# Mutating a minibinder against a GIY-YIG nuclease family protein

The target was a GIY-YIG nuclease family protein, or possibly one domain of it, from a Candidatus Poseidoniales archaeon.

Target sequence: MAFDDFQKHCKECKKGKPCGKFHIYVMTVDPRLKVGKKSKKVRFRKINPDTHQNGKALYVGKCECSPRCRQSKHRNYNSKKPTKWSCYCGKYESNNLYHPYRDKPTRIHDFLKGEYGYLQPKLFRKLNPFKTSEDANNAEEELAIQLRKDGFAVWAGHHDDKIVERFDLENNITE

Starting binder sequence: SEEVERRLAEVLSLISGLTPEQQEKVKRRIGAVLGTTKPVDEIPFDQDDLDNAFEIIRDVVNE

In silico complex, binder last:
């Protein structure tokens, strides 16, 4: 049973025994997020003007539970109907969660499904865990910066707001 | 390693037992997740890659 392989995503977690601390993670993103006129797609291009050379798009996130549980929430979210998602670490009610569609995990949820939304443990395992939410939040931002330097196109949620604000000011764009 | 080779052989065996359409879906998703255009039998899988490959096979079979 691979569901309790917490050690694959964190240097302090053990098989069957989560460390109980905060975690960051990276998942693959559908690169169609780069193309089109919707506001999220425009935003994705603003935050990745020069950092998507290898064509791969990545999502950086933070969670209190295991990254595997958070992945399940992302992949199983449906804005149109209630769906269940799996909690492998026991942090939440296992497999009996109701109406997860009301708790949208990210505005790009449609781009973390199908061929995408798969964890990339080599990019984050050794950085985990963090004692506090603030430490994990800072690490999330630093990882997004490093991944962009490595040539990936990255979505890192609210951390990207200041990049958008600078882009808009530099290009005389008003909301 | 010997475990990586064993797990890779298992992945390839599972893929060979799928329909041609499922095989193409699995191969394409593996390439997308790993960021490579190499044929599956030329990819230098590690344990993390194999974990994703098993998950991809399960996902495609359950569609």
């Amino acid at each position: 049973m691979a569901f309790d392989d917490f050690q694959k995503h964190c240097k302090e977690c053990k098989k069957g025994k989560p460390c109980g601390k905060f975690h960051i993670y990276v998942m693959t993103v559908d690169p169609r997020l780069k193309v089109g006129k919707k506001s999220k797609k425009v935003r994705f291009r603003k935050i990745n003007p020069d950092t998507h050379q290898n064509g791969k798009a990545l999502y950086v996130g933070k969670c209190e539970c295991s990254p595997r549980c958070r992945q399940s929430k992302h992949r199983n979210y449906n804005s149109k109907k209630p769906t269940k998602w799996s909690c492998y670490c026991g942090k939440y009610e296992s497999n009996n969660l109701y109406h997860p569609y009301r708790d949208k995990p990210t505005r790009i949820h449609d781009f973390l499904k199908g061929e995408y939304g798969y964890l990339q443990p080599k990019l984050f395992r050794k950085l985990n865990p963090f004692k506090t939410s603030e430490d994990a939040n800072n690490a999330e931002e630093e990882l997004a910066i490093q991944l962009r330097k490595d040539g990936f196109a990255v979505w890192a949620g609210h951390h990207d707001d200041k990049i958008v604000e600078r882009f808009d000011l530099e290009n005389n764009i008003t909301e | 390693s010997e475990e990586v080779e064993r797990r890779l052989a298992e992945v390839l065996s599972l893929i060979s037992g799928l329909t041609p359409e499922q095989q193409e879906k699995v191969k394409r998703r593996i390439g997308a997740v790993l960021g490579t255009t190499k044929p599956v039998d030329e990819i230098p899988f590690d344990q993390d890659d194999l974990d994703n490959a098993f998950e991809i096979i399960r996902d495609v079979v359950n569609e």

Every structure and binding outcome described here was predicted by computation rather than measured.

## The target-facing side of helix 3

The first trial mutated binder Asp51 to Met. The complex was likely far looser than with the parent, meaning the best design so far, here the starting sequence. Asp51, in helix 3, had lain against target Lys8 and formed a salt bridge with it. Uncharged methionine cannot form that bridge, which may be why the variant could not be placed reliably on the target.

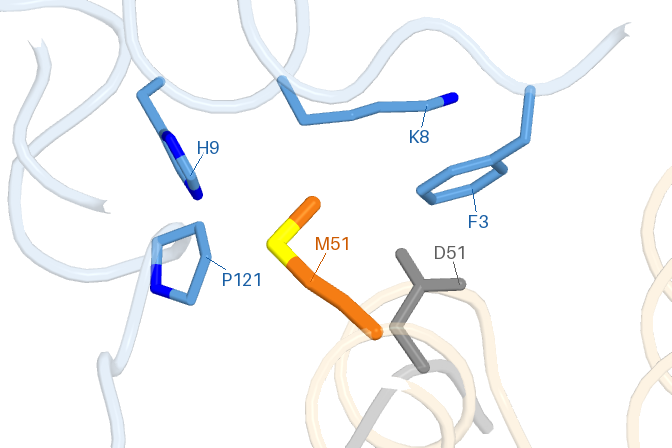
Asp51 to Met, with the old side chain in gray, the new one in orange, and target Phe3, Lys8, His9 and Pro121 in blue. Throughout, dashed lines are the polar contacts of just the one model drawn; the text goes by what most predictions agree on, which may be fewer bonds.

With Asp48 to Ser, predicted binding worsened sharply. One helical turn from position 51, Asp48 had rested on target Pro121 and paired with target Arg125. No dependable binding mode emerged, plausibly because a small, neutral serine could not replace that charge pairing.

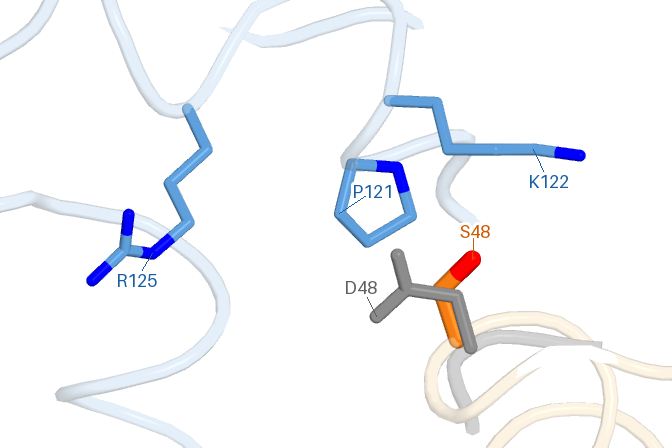
Asp48 to Ser, with target Pro121, Lys122 and Arg125.

The variant combining Asp51 to Glu with Ile56 to Val was predicted to engage the target far less strongly than the parent did. Both mutations were conservative: the acid facing target Lys8 grew by one carbon, and the side chain against target Tyr118 shrank by one. The binder's placement was uncertain, and the loss could not be assigned to either mutation.

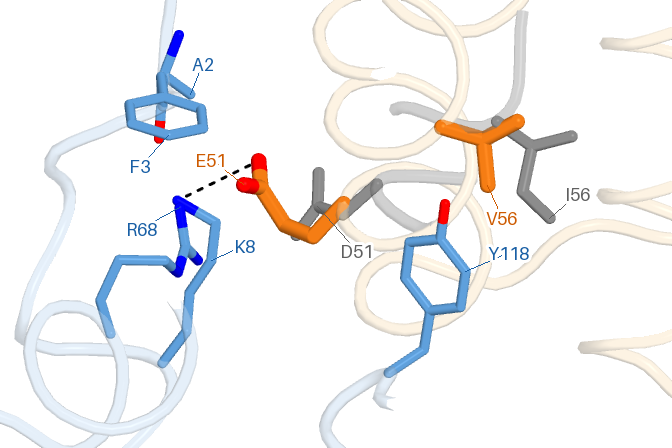
Asp51 to Glu and Ile56 to Val, with target residues including Lys8, Arg68 and Tyr118.

The next trial changed only Ile56 to Leu, and versus the parent this was probably a much weaker binder. Leucine matches isoleucine in size but branches farther from the backbone. The model found no convincing complex, suggesting that the contact with target Tyr118 depended on shape as well as hydrophobicity.

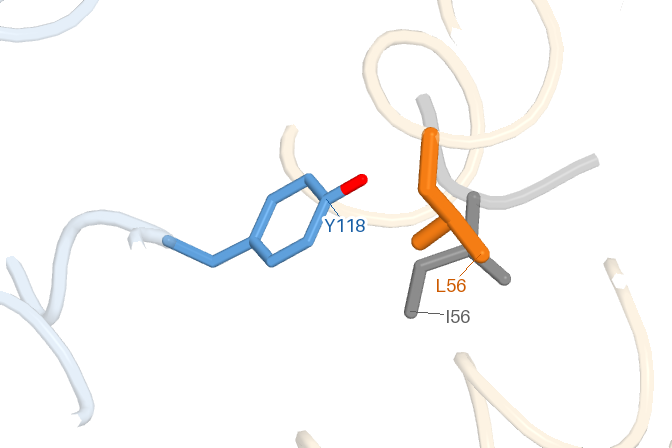
Ile56 to Leu, with target Tyr118.

## Helix 2 and the target loop around Glu115

The complex bearing binder Val33 to Arg was likely far looser than with the parent. Val33 had nestled against target Tyr118 while its backbone hydrogen-bonded to target Lys56. A long, charged side chain may have been a poor fit for this compact contact, although there was no trustworthy structure to confirm it.

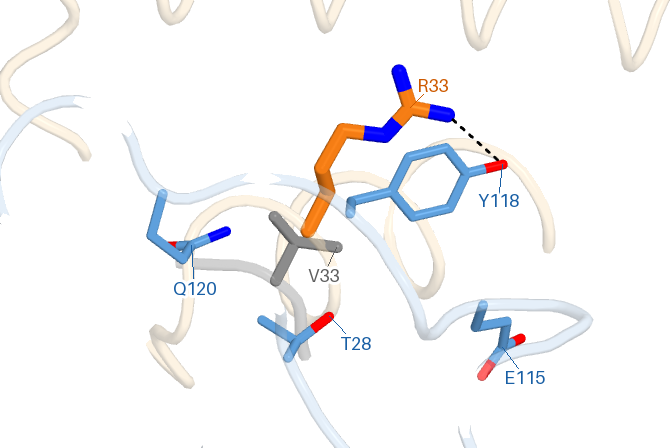
Val33 to Arg, with target Thr28, Glu115, Tyr118 and Gln120.

With Ala32 to Asn, computed binding improved. Alanine had simply touched target Tyr116. Asparagine kept that contact and added hydrogen bonds to target Glu115 and Tyr116, so the gain probably came from reaching polar groups that a methyl group could not satisfy. This variant became the parent.

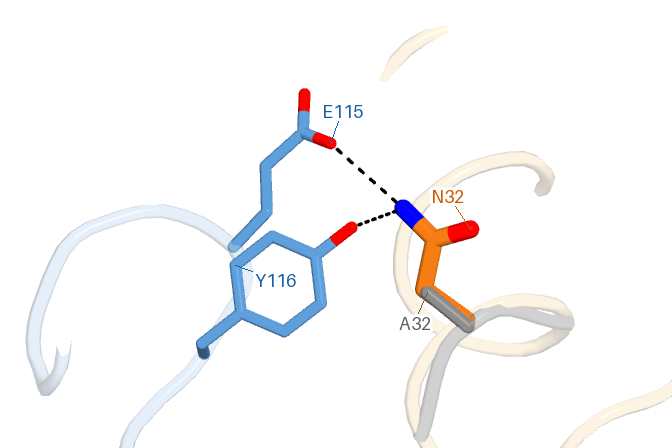
Ala32 to Asn, with target Glu115 and Tyr116.

The Arg29 to Trp variant engaged the target more strongly in the prediction than the parent did. Arg29 had touched target Glu115 and hydrogen-bonded to the backbone of target Gly114, but it also sat near the like charge of target Arg75. Tryptophan gave up the hydrogen bond and spread across target Gly114, Glu115 and Tyr118. Broader packing and relief from repulsion may both have helped. Trp29 was carried forward with Asn32.

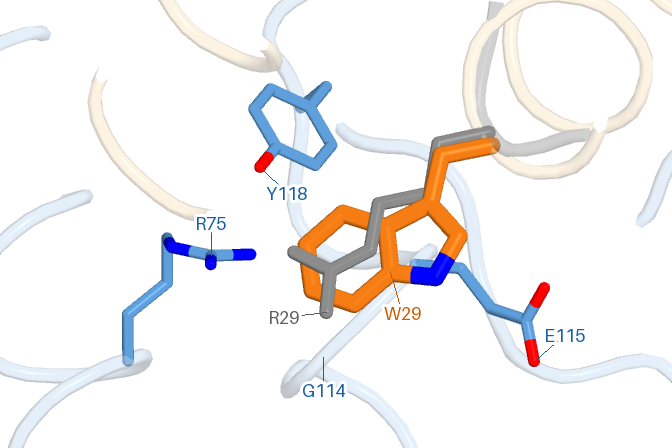
Arg29 to Trp, with target Arg75, Gly114, Glu115 and Tyr118.

## Helix 1 and target Lys8

Versus the parent, the Arg7 to Lys variant was probably about as good a binder. Arg7 had placed a positive charge near target Lys8, whereas the new lysine made no persistent contact with the target. That proximity apparently mattered little, and the parent kept Arg7.

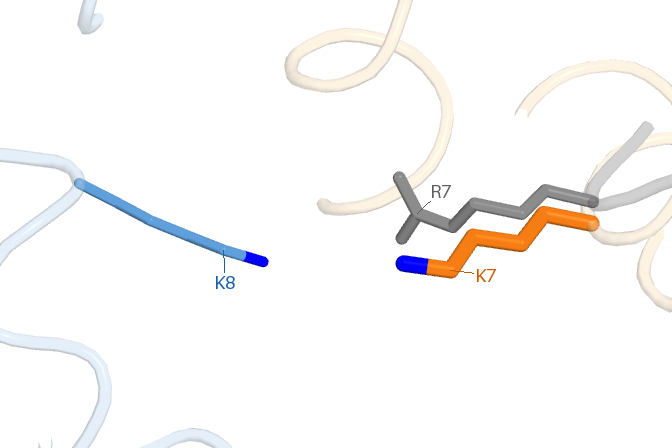
Arg7 to Lys, with target Lys8.

## Helices 2 and 3 and their connecting loop

Val33 to Pro was paired with Asp46 to Lys, and the complex was likely far looser than with the parent. Proline, which lacks a backbone amide hydrogen, could have distorted helix 2 where it met target Lys56 and Tyr118. In the binder's loop, Lys46 reversed a charge that had paired with target Lys122. Either change might explain why no reliable arrangement was found.

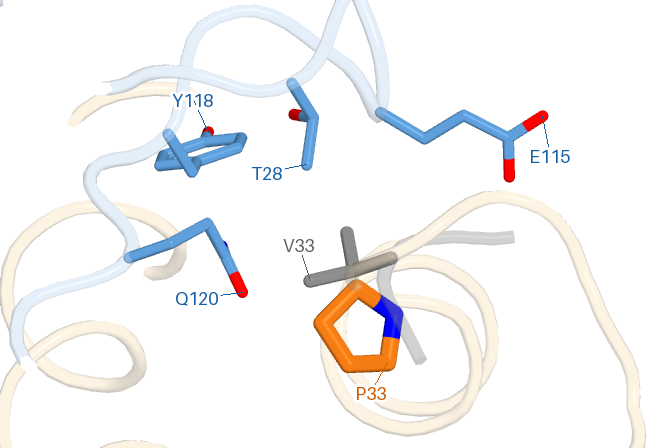
Val33 to Pro, with target Thr28, Glu115, Tyr118 and Gln120.

With Gly35 to Asp and Asp51 to Tyr, modelled binding worsened greatly. In the loop, Asp35 pressed against target Lys56, which glycine had only grazed. Tyr51 still touched target Lys8 and hydrogen-bonded to target Arg68, but the salt bridge was gone. Binder Asn32 also lost its hydrogen bond to target Tyr116, and binder Asp46 its packing against target Lys122. The result fitted a need for aspartate at position 51 without isolating it.

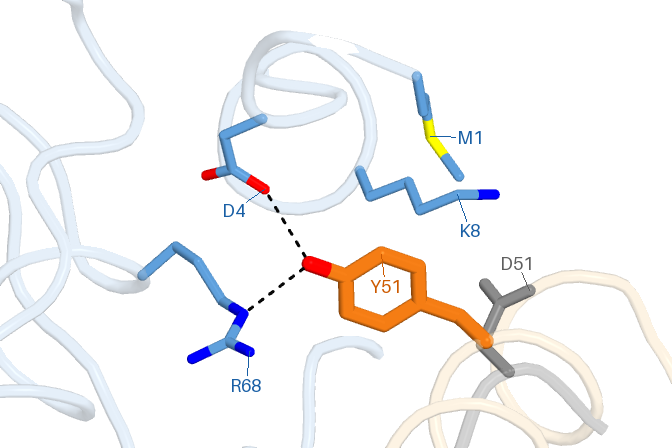
Asp51 to Tyr, with target Met1, Asp4, Lys8 and Arg68.

The variant with Phe54 to Asn and Glu55 to Pro was expected to engage the target far less strongly than the parent did. Phe54 had only brushed target Met1, while Glu55 had formed a salt bridge with target Arg68. The variant had no well-defined position on the target. Proline may have disrupted helix 3, though removing the phenylalanine could also have contributed.

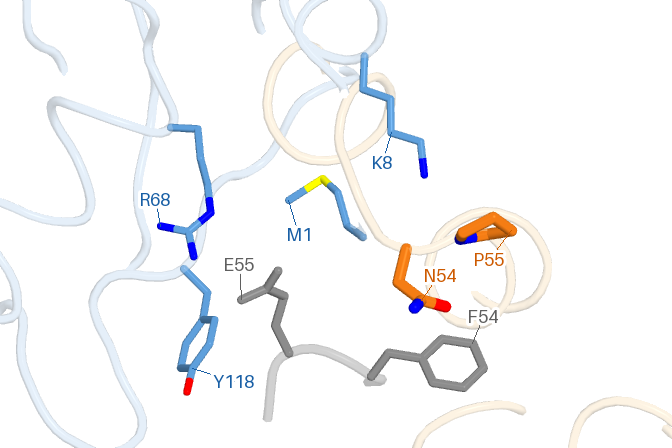
Phe54 to Asn and Glu55 to Pro, laid onto the parent's pose, with target Met1, Lys8, Arg68 and Tyr118.

Compared with the parent, the Trp29 to Tyr variant was probably a far weaker binder. Tyrosine still covered target Gly114 and Glu115 but no longer reached target Tyr118. Arginine had not reached it either, which suggested that the span of tryptophan's fused rings mattered more than aromatic character alone.

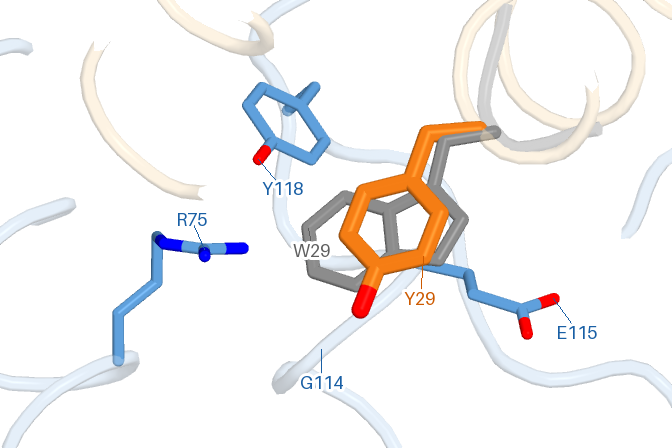
Trp29 to Tyr, with target Arg75, Gly114, Glu115 and Tyr118.

The complex bearing Leu34 to Lys and Asn52 to Met was likely looser than with the parent. Leu34 had made slight contact with target Lys56, and its replacement brought a like charge near target Lys122. Met52 merely skimmed target Tyr118 and lost asparagine's hydrogen bond to the backbone of target Leu119. The bond from binder Asn32 to target Tyr116 and the packing of binder Asp46 against target Lys122 also disappeared. Repulsion and lost hydrogen bonding were both plausible causes.

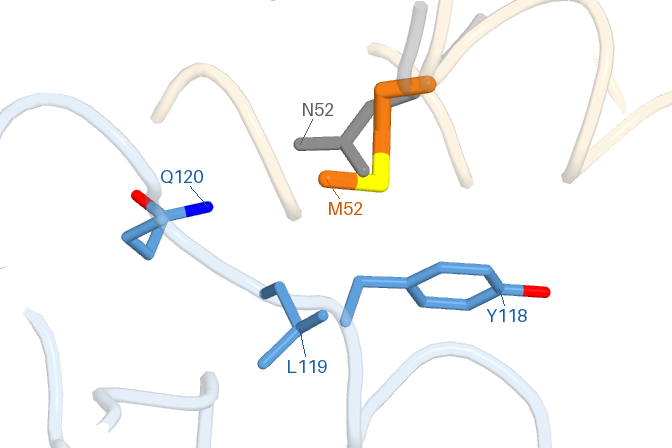
Asn52 to Met, with target Tyr118, Leu119 and Gln120.

With Ile56 to Glu, predicted binding fell steeply. A carboxylate replaced the hydrocarbon lying against target Tyr118, and no credible complex resulted. The cost of burying a charge at a nonpolar contact was a likely reason.

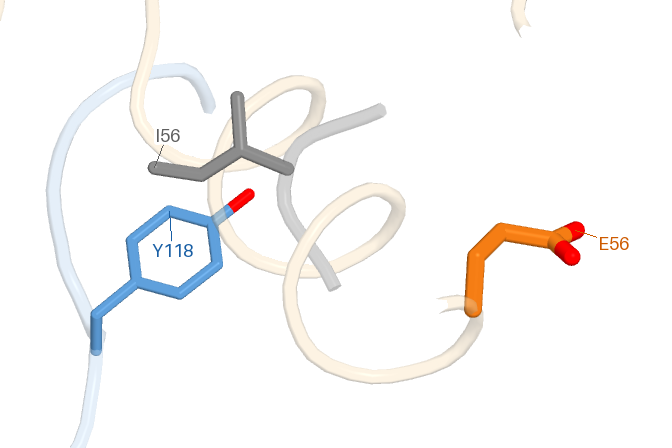
Ile56 to Glu, laid onto the parent's pose, with target Tyr118.

The variant with Leu34 to Phe and Ile56 to Leu was computed to engage the target far less strongly than the parent did. Phe34 found no lasting contact. Leu56 touched target Glu115 and Tyr118, and binder Arg28 gained packing against that glutamate, but binder Trp29 lost contact with target Gly114, as did binder Val33 with target Tyr118. Since Leu56 had already fared poorly alone, it may have unsettled the neighboring packing here.

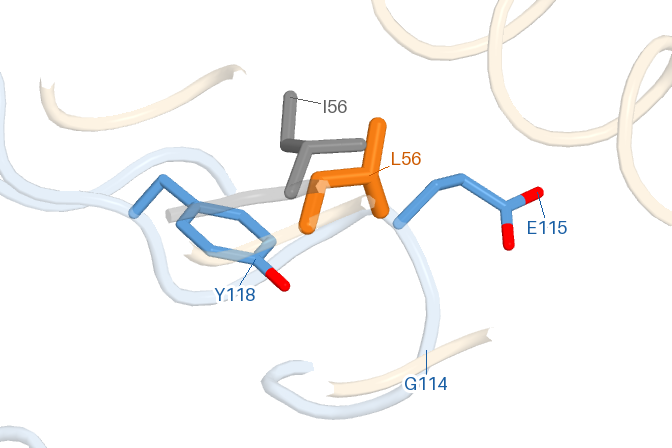
Ile56 to Leu, with target Gly114, Glu115 and Tyr118.

Asp48 to Phe together with Phe54 to Glu probably gave a much weaker binder than the parent. Phe48 lay against target Pro121, Lys122 and Arg125 but could not form the salt bridge to the arginine. Glu54 made no consistent contact, and binder Asp51 no longer touched target Met1. As with serine at position 48, the missing charge was a reasonable explanation, although Glu54 may have shared the blame.

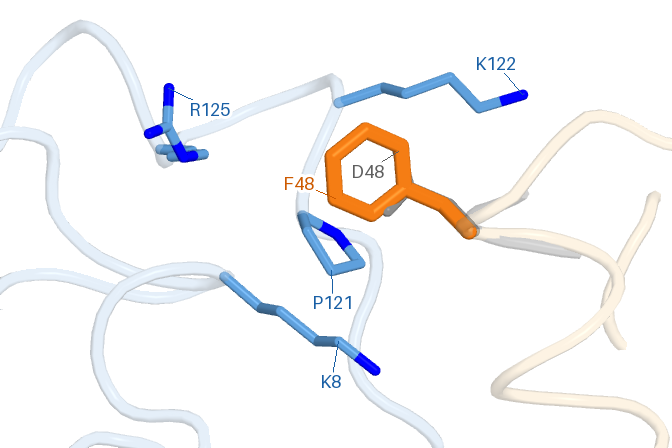
Asp48 to Phe, with target Lys8, Pro121, Lys122 and Arg125.

The complex bearing Asn32 to Thr and Glu55 to Gln was likely tighter than with the parent. Thr32 kept the hydrogen bond to target Glu115, lost the one to target Tyr116, and fitted against both residues. Gln55 exchanged the salt bridge with target Arg68 for a hydrogen bond to target Gln71 and contact with target Tyr118. Elsewhere, binder Val33 lost its backbone bond to target Lys56, and binder Asp46 its packing against target Lys122. Added packing on the target loop may have outweighed these losses, but neither mutation was tested alone. Both were kept.

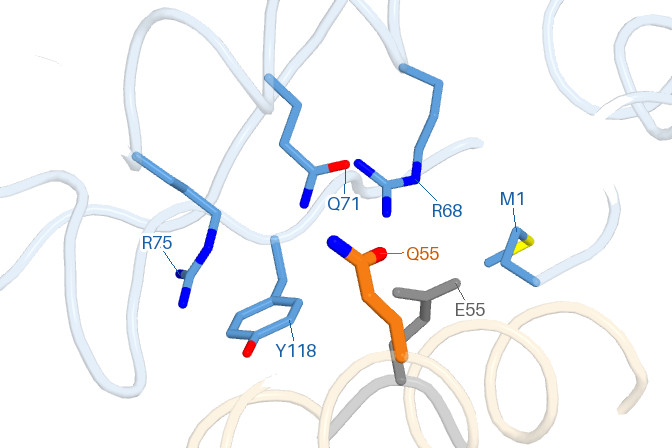
Glu55 to Gln, with target residues including Arg68, Gln71 and Tyr118.

## The interface as a whole

The best design differed from the start by Arg29 to Trp, Ala32 to Thr and Glu55 to Gln. It was predicted to bind far better than the starting design, and its interface was modelled with confidence.

Final binder sequence: SEEVERRLAEVLSLISGLTPEQQEKVKRWIGTVLGTTKPVDEIPFDQDDLDNAFQIIRDVVNE

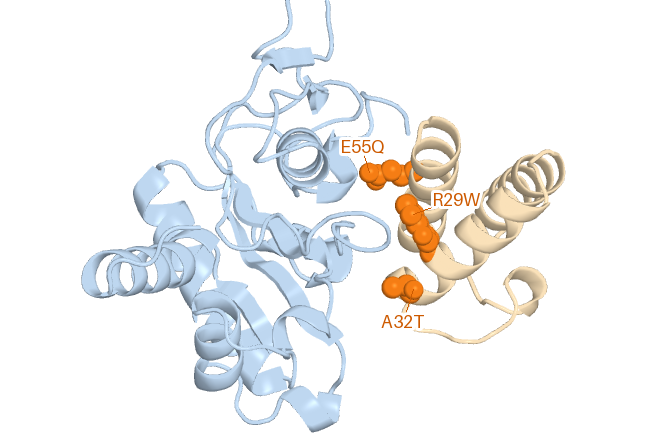
The final complex, with the target in pale blue, the binder in pale orange, and binder Trp29, Thr32 and Gln55 as orange spheres.

The predictions favored a binder that closely fitted the target loop from Gly114 to Leu119, especially Tyr118. On the binder, this meant tryptophan at position 29, a small hydrogen-bonding side chain at 32, and the beta-branched, nonpolar Val33 and Ile56. The neutral amides of binder Asn52 and Gln55 also touched that tyrosine while hydrogen-bonding nearby, although their individual contributions were not isolated.

Around this center, the predictions favored aspartates at binder positions 48 and 51, facing target Arg125 and Lys8. Binder Arg28, Asp46 and Asp59 formed further salt bridges with target Glu115, Lys122 and Arg75, respectively, but none was mutated alone. The changes to avoid were removing the charge at 48 or 51, placing arginine at 33 or glutamate at 56, and probably putting proline in the contacting helices. Even close substitutes, tyrosine for Trp29 and leucine for Ile56, were predicted to weaken binding greatly.